Student: The target is the bacterial sulfurtransferase complex subunit TusB: MLHIVNKSPYERNSLESCLRLASKGSAVLLIEDGVYGATKGGSFEGKVLAAMADVKVYALAPDLSARGMADRVLDGVSVVDYGGFVDLVAEHTNCQSWL

The starting antibody Fv, numbered sequentially along each chain, is: VH: EVQLVESGGGLVQPGGSLRLSCAASGFTFSNHSMNWVRQAPGKGLEWVGEILVKLVRYTTHYAESVKGRFTISRDDSKNSLYLQMNSLKTEDTAVYYCARGPQFRLAGEESDGGIQPWGQGTTVTVSS VL: DIVMTQTPLSLSVTPGQPASISCKSSQSLLSRTDIQYLNWVLQKPGQSPQRLIYEASKRASGVPDRFSGSGSGTDFTLKISRVEAEDVGVYYCMQKRKPSTFGQGTKLEIK

Predicted structure:
């Protein structure tokens, strides 16, 4: 299962709900304002780090760069370009969007 | 009931053009990637290409044999998938199927059970 | 392009007996997210194709449990534990990387 989160964890509970409900071995892709969940020093950092024991976390590079965050990504988060985003979407039988 | 119905097949000369349509019903069309697959007379299946969903800007992928000649598009408001075929060759003669791809759903929506229906096909004949 | 090689290309099976079809890919089908990106498809005589197996080993909804898929990386197998008359048709493996490709097909017939 690929989970896609596009809202900031500081504005919505979408990422928290996603991480709580995602099965072990799922992939979670952060896009748009969701990439705020992938950064060091935020209050949500501990929850994301704990979840990465069970799920693979990805963040979209153009969205990180547009927000000035490319150098502050959490250790263990995989940064993908747009081609990698398309690949993740194309590879999965099911994708789930969290608004 | 989930249905896919192809149309627009026919006889065309080499170098000609043809546009195929696939009408979708019974599911949320905009939540699915869509595929074109073809089968030449007496031959096996050949993937032609795909179009993804709006989230990934309707990205398309094509088999090498059709790149530059075929274009896949979709209209989510009309639940329709299209295949524009240009510079047709005799080796493009086949039955063309549309096929539903992976589901993209909102959290809490039901899964469609993993079923990947195919249409009945439409026949394209490229001949002098 | 990833080449998909099926063996055998034709099977003739007595009803109630098992059948096995091999599919080999020219490259690994393991995704970056640890998914085996291989499907099995059946085309019955005079019908459109239908998916049997996805992710190498998962049965699609409504597929009988006598069908099973296995394998990983480059080597995959479809097994039918007891062949029935309704199982006749052509079986294809399909890899889901882009561009996607099919195997040549394996025709299953009843003796």
């Amino acid at each position: 299962m690929l989970h896609i989160v596009n809202k900031s964890p500081y504005e919505r509970n979408s990422l928290e709900s996603c991480l709580r409900l995602a099965s072990k071995g799922s992939a979670v892709l952060l896009i748009e304002d969701g990439v705020y969940g992938a950064t060091k020093g935020g209050s949500f950092e501990g929850k994301v780090l704990a979840a990465m024991a069970d799920v693979k976390v990805y963040a979209l590079a153009p969205d990180l760069s547009a927000r000035g965050m490319a150098d502050r990504v959490l250790d263990g988060v995989s940064v993908v370009d747009y081609g990698g985003f398309v690949d993740l979407v194309a590879e999965h039988t099911n994708c789930q969007s969290w608004l | 009931e989930v249905q896919l119905v192809e149309s627009g097949g026919g006889l065309v000369q080499p170098g000609g053009s043809l546009r195929l349509s696939c009408a979708a019903s019974g599911f949320t069309f905009s939540n699915h990637s869509m595929n074109w697959v073809r089968q030449a007379p007496g031959k096996g299946l050949e993937w032609v290409g795909e179009i993804l969903v709006k989230l990934v800007r309707y990205t398309t992928h094509y088999a090498e044999s059709v790149k530059g000649r075929f274009t896949i598009s979709r209209d989510d408001s009309k639940n329709s998938l299209y295949l524009q075929m240009n510079s047709l060759k005799t080796e493009d003669t086949a039955v063309y199927y549309c096929a539903r791809g992976p589901q993209f759903r909102l959290a809490g929506e039901e899964s469609d059970g993993g079923i990947q229906p195919w249409g009945q096909g439409t026949t394209v004949t490229v001949s002098s | 392009d990833i080449v998909m090689t099926q063996t055998p290309l034709s099977l003739s099976v007595t009803p109630g007996q098992p059948a096995s079809i091999s599919c080999k890919s020219s490259q690994s089908l393991l995704s970056r997210t640890d998914i085996q990106y291989l499907n099995w498809v059946l085309q019955k005589p005079g019908q459109s194709p239908q998916r049997l197996i996805y992710e190498a080993s998962k049965r699609a909804s409504g597929v009988p449990d006598r069908f099973s898929g296995s394998g990983s990386g480059t080597d995959f197998t479809l097994k039918i534990s007891r062949v029935e008359a309704e199982d006749v048709g052509v079986y294809y493996c399909m890899q889901k990387r882009k561009p996607s490709t099919f195997g040549q097909g394996t025709k299953l017939e009843i003796k």

Every structure and outcome here is a computed prediction, not a laboratory measurement.

The first candidate is heavy Q103Y, in CDR-H3, where the glutamine pairs backbone to backbone with target C95. What happens?

Tutor: It is predicted to diminish binding. The antibody can no longer be placed reliably, so no contacts explain why. The start remains the template, our best design so far.

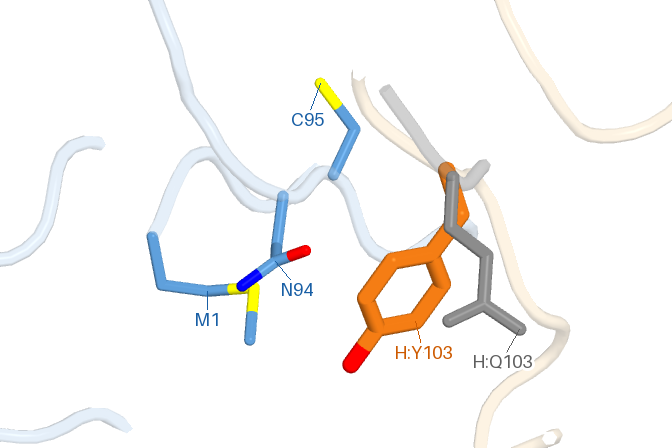
Heavy Q103Y, old side chain gray and new orange, with target M1, N94 and C95 in blue. Throughout, dashed lines are the polar contacts of just the one model drawn; the discussion ignores those that don't recur across predictions.

Student: Heavy L52, in CDR-H2, grazes target V86, V89 and A90. What about L52I?

Tutor: This too is predicted to diminish binding, so leucine stays. The pose becomes uncertain; perhaps branching nearer the backbone fits poorly beside that helix.

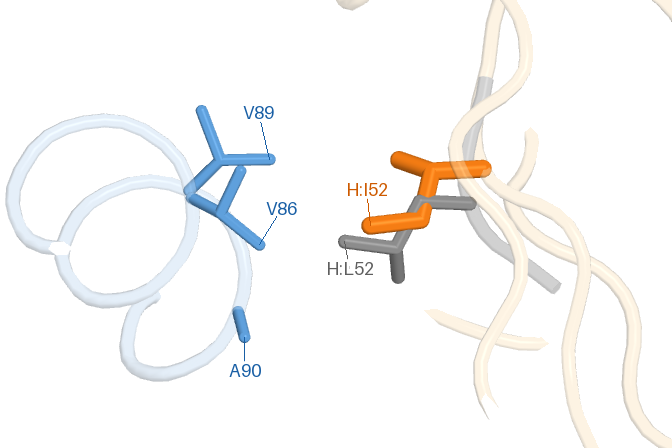
Heavy L52I beside target V86, V89 and A90.

Student: And heavy P102N, where proline rests against target T93?

Tutor: It is predicted to boost binding and becomes the template. Asparagine lies against target H92 and T93 and hydrogen-bonds to the backbone of A90 and H92. Its amide probably satisfies exposed backbone groups at the helix end, which proline cannot do.

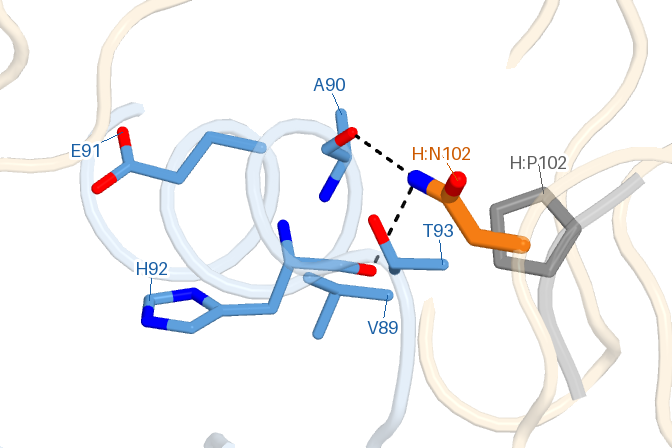
Heavy P102N with target A90, H92 and T93.

Student: Light Y37, in CDR-L1, touches and hydrogen-bonds to target E91. How does Y37L fare?

Tutor: The prediction is a large boost to binding, and the template takes it. Leucine keeps the packing without the hydrogen bond, so a compact fit may matter more than that bond.

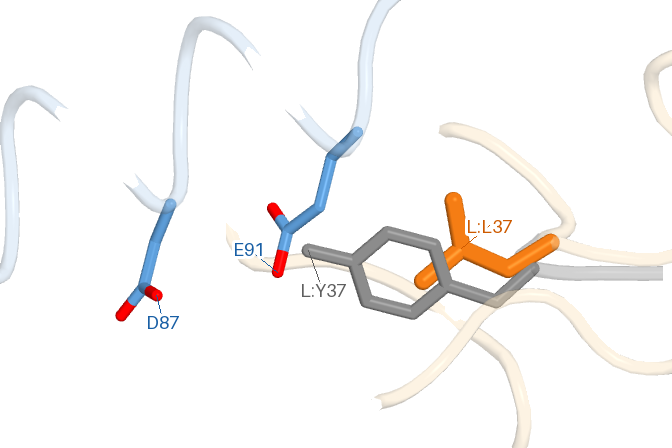
Light Y37L near target D87 and E91.

Student: What if that leucine against target E91 becomes phenylalanine, light L37F?

Tutor: That is predicted to diminish binding sharply, so leucine remains. Phenylalanine still meets target E91, but both aromatic residues trail leucine, suggesting that a ring is too bulky here.

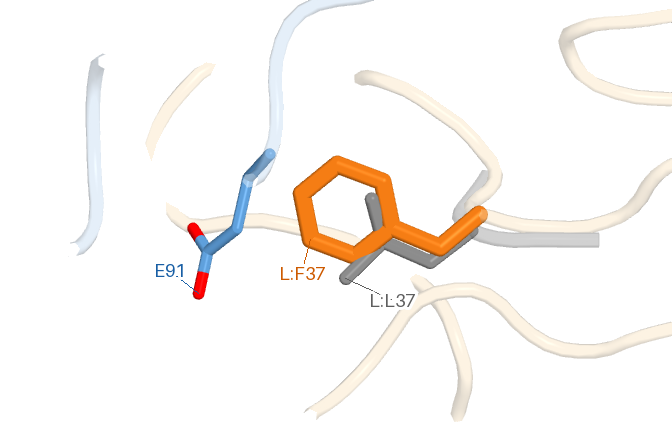
Light L37F against target E91.

Student: Heavy Q103 now pairs with the backbone of target T93 and C95. What does Q103Y do on this template?

Tutor: Again it is predicted to diminish binding and is dropped. Tyrosine keeps both pairings, so the contacts leave the loss unexplained.

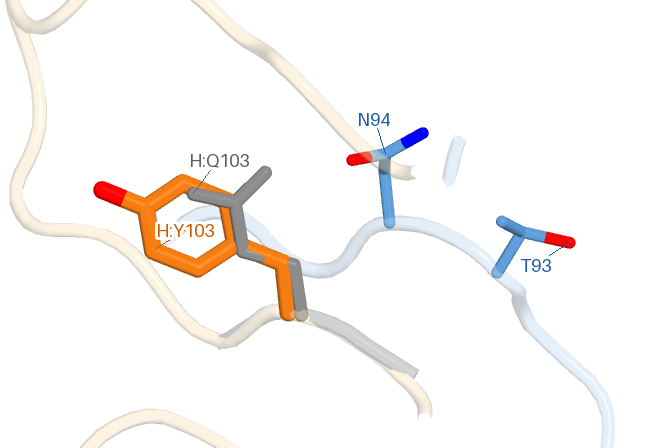
Heavy Q103Y beside target T93 and N94.

Student: Light T33 touches target A27, Y58 and H92, hydrogen-bonding to the last, and light I35 also leans on H92. What about T33S/I35R?

Tutor: The pair is predicted to diminish binding, and neither is kept. Serine retains only the hydrogen bond, while arginine touches target H92 and bonds to the G25 backbone. Lost packing or added charge could be responsible.

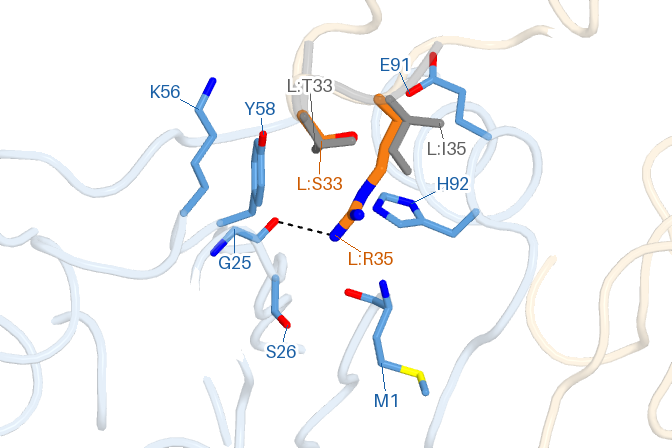
Light T33S/I35R with target G25, Y58 and H92.

Student: Heavy N102 bonds to the backbone of target A90 and H92. How does N102F compare?

Tutor: It is predicted to diminish binding, so asparagine stays. The ring contacts target V89, A90, T93 and C95, but that apparently cannot repay the lost hydrogen bonds.

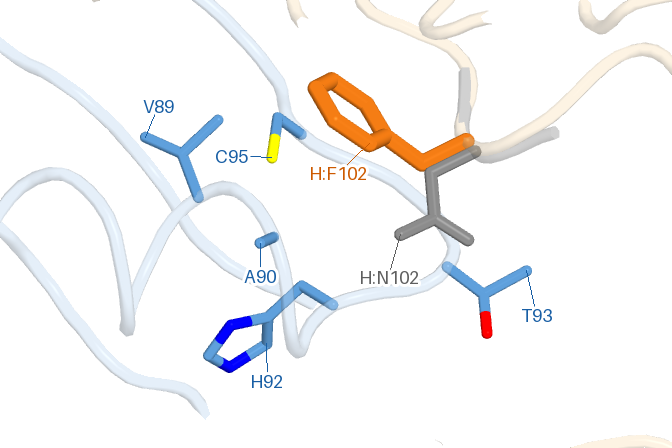
Heavy N102F among target V89, A90, T93 and C95.

Student: Next is heavy E50D/V56Q. The glutamate skims target A90, and the valine sits on F85, V86 and V89.

Tutor: Together they are predicted to diminish binding greatly, and the template stands. No reliable pose emerges. A polar glutamine on that hydrophobic helix face is a plausible cause, though neither mutation is tested alone.

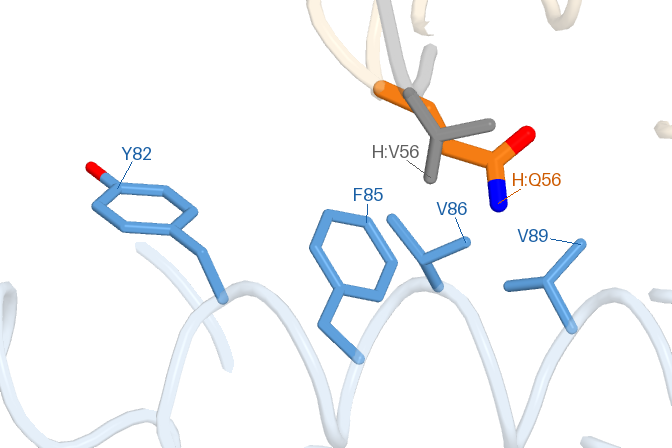
Heavy V56Q with target Y82, F85, V86 and V89.

Student: What about heavy N102H, replacing the amide that bonds to target A90 and H92?

Tutor: Histidine is predicted to diminish binding and is set aside. It touches target A90, H92 and T93 without those bonds. As with proline and phenylalanine, their absence probably matters.

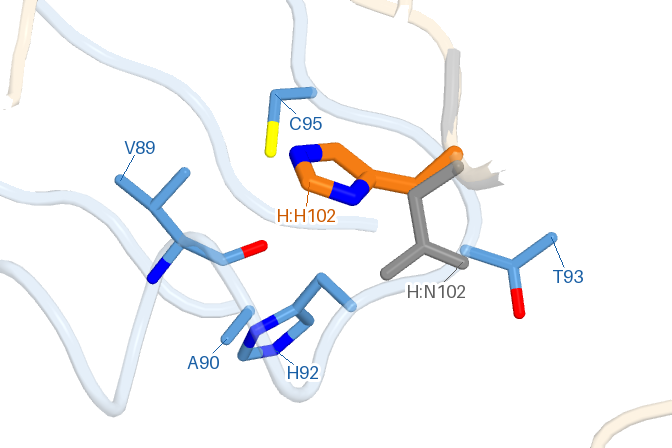
Heavy N102H near target A90, H92 and T93.

Student: And light T33S alone, where threonine meets target A27, Y58 and H92?

Tutor: Predicted binding is essentially unchanged, and the template keeps threonine. Serine holds the hydrogen bond to target H92 and sheds the packing, which seems dispensable. That points to light I35R as the likely liability in the earlier pair.

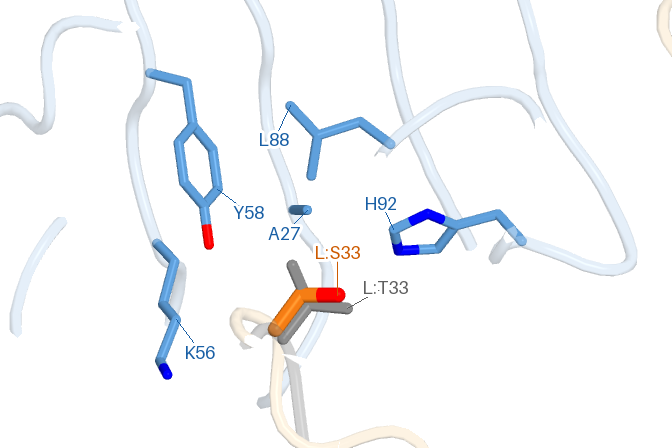
Light T33S with target A27, Y58 and H92.

Student: Heavy R105 pairs with the backbone of target C95 and S97, and touches and hydrogen-bonds to Q96. What does R105P do?

Tutor: It is predicted to diminish binding severely, so arginine stays. Proline only brushes the strand, heavy L106 loses target L99, and heavy A107 loses target S97 and W98. Lacking a backbone NH, proline likely breaks the strand pairing and displaces its neighbors.

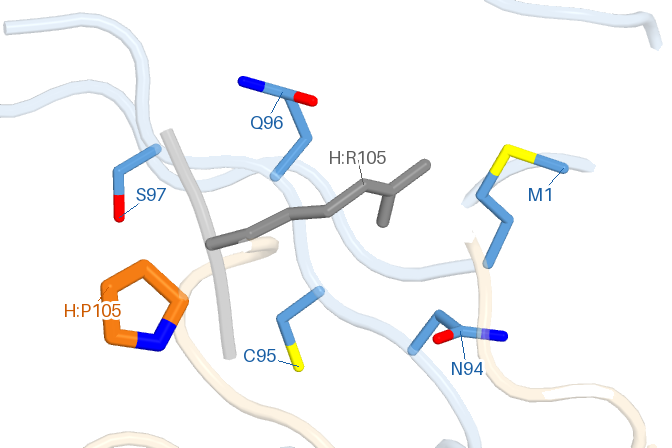
Heavy R105P along target C95, Q96 and S97.

Student: Consider heavy F104V/A107L. The phenylalanine contacts target V89 and C95; the alanine touches target W98 and pairs with the S97 backbone.

Tutor: This candidate is predicted to boost binding and becomes the template. Valine keeps target C95, while leucine covers Q96 and W98 without the S97 pairing. Heavy R105 and L106 gain backbone hydrogen bonds with target Q96, and heavy L55 replaces heavy L106 against target L99. The loop may settle better along the strand, but neither mutation can take sole credit.

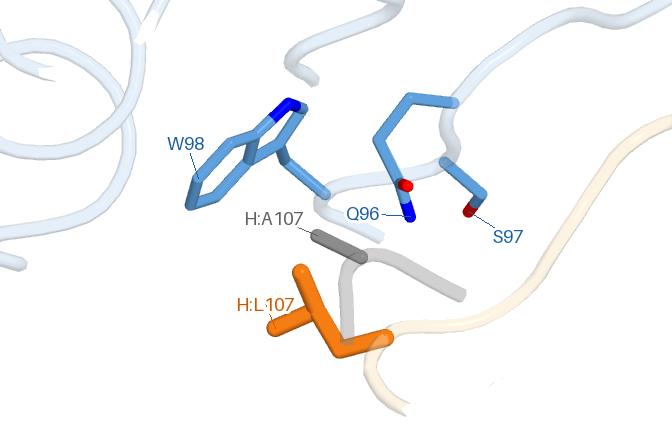
Heavy A107L with target Q96, S97 and W98.

Student: Light R97, in CDR-L3, scarcely reaches target E91. What comes of R97S?

Tutor: Binding is predicted to stay about level, so the template is unchanged. Serine makes no lasting target contact, suggesting this position contributes little.

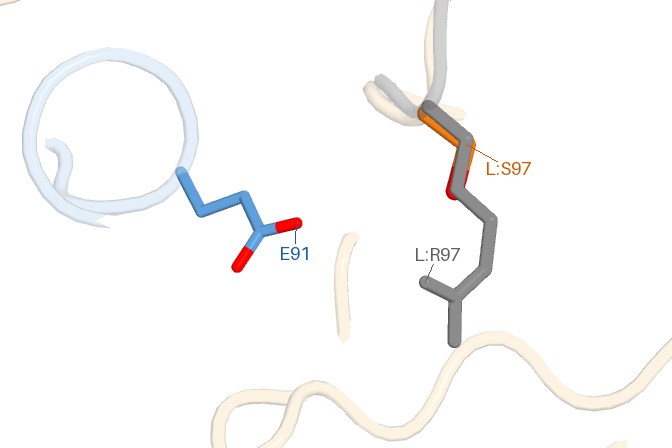
Light R97S near target E91.

Student: Light L37 still rests on target E91. How does L37F do on the present template?

Tutor: Here too it is predicted to diminish binding, and leucine stays. The ring touches target E91, but distant contacts shift, with heavy L55 losing target L99 and heavy L107 losing target Q96. Its bulk may nudge the whole antibody.

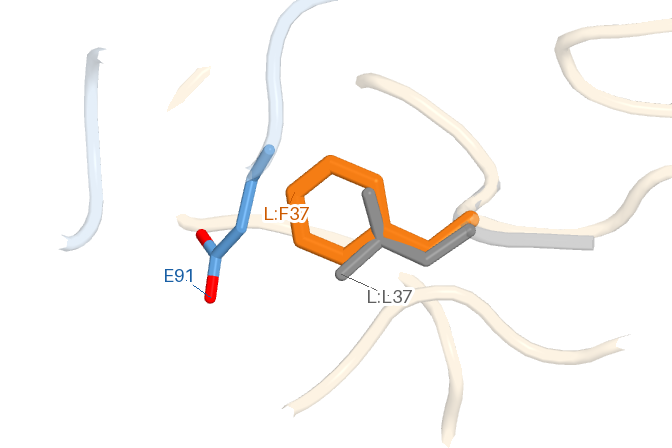
Light L37F beside target E91.

Student: What about heavy L55E/light R32H? The leucine contacts target I4, F85 and L99. The arginine lies on target Y58 and L88, with a salt bridge to D87 and a backbone hydrogen bond to K56.

Tutor: The combination is predicted to diminish binding steeply and is discarded. Glutamate merely grazes target F85, and histidine keeps only the K56 bond. Charge in a hydrophobic patch and loss of the arginine's reach could both contribute.

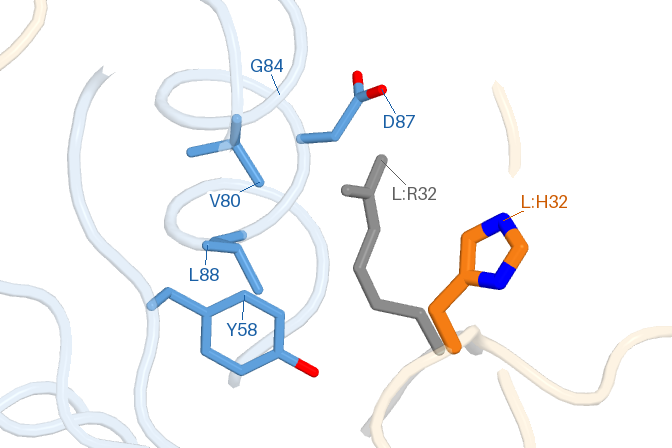
Light R32H with target Y58, D87 and L88.

Student: Heavy L52 now sits against target A90. And L52W?

Tutor: Tryptophan is predicted to diminish binding, so leucine remains. It reaches target V89 as well, but heavy N102 loses its packing on target H92, and light K96 its hydrogen bond to target T93. The ring may crowd its neighbors, outweighing new contacts such as a salt bridge from light K96 to target D87.

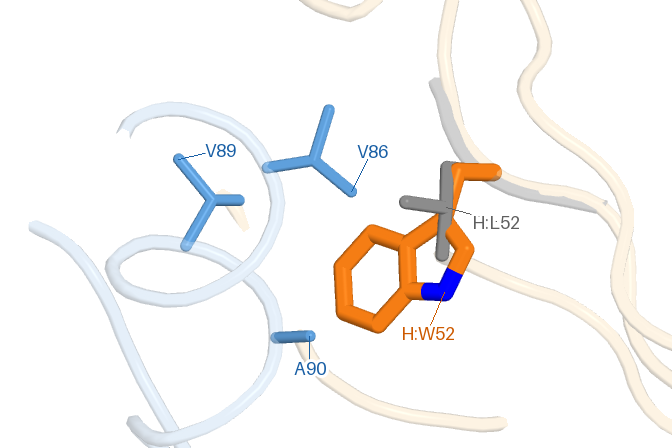
Heavy L52W beside target V86, V89 and A90.

Student: Which candidate ranks highest overall?

Tutor: The one carrying heavy P102N/F104V/A107L and light Y37L, which together are predicted to boost binding greatly over the start, with a confidently modelled interface: VH: EVQLVESGGGLVQPGGSLRLSCAASGFTFSNHSMNWVRQAPGKGLEWVGEILVKLVRYTTHYAESVKGRFTISRDDSKNSLYLQMNSLKTEDTAVYYCARGNQVRLLGEESDGGIQPWGQGTTVTVSS VL: DIVMTQTPLSLSVTPGQPASISCKSSQSLLSRTDIQLLNWVLQKPGQSPQRLIYEASKRASGVPDRFSGSGSGTDFTLKISRVEAEDVGVYYCMQKRKPSTFGQGTKLEIK

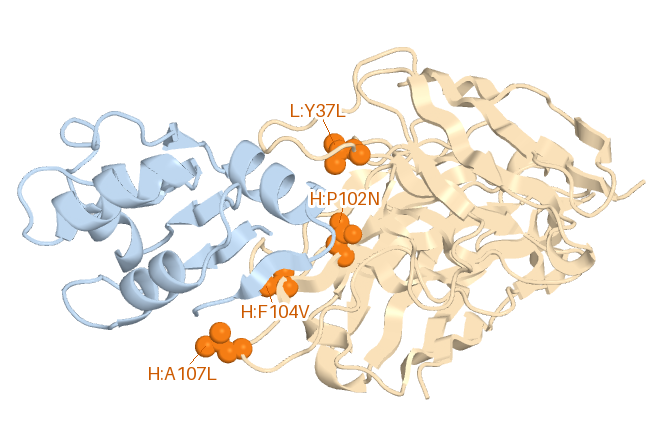
The final complex, target pale blue and binder pale orange, with side chains that differ from the start as orange spheres.

Student: So what does this target want from a binder?

Tutor: The predictions favor a CDR-H3 that pairs its backbone with target T93, C95 and S97 through heavy Q103 and R105, with asparagine at heavy 102 bonding to the helix end. Valine at heavy 104 and leucine at heavy 107 are favored as a pair, and leucine suits light 37 against target E91. On evidence from paired mutations only, they also favor hydrophobic heavy 55 and 56 around target F85, and arginine at light 32 beside target D87.

They disfavor proline at heavy 105, aromatic rings at light 37 and heavy 52, 102 and 103, isoleucine at heavy 52, and probably arginine at light 35. Light 33 and 97 tolerate serine. Overall, the predictions reward intact backbone pairing and side chains that fit their space over larger ones that simply touch more of the target.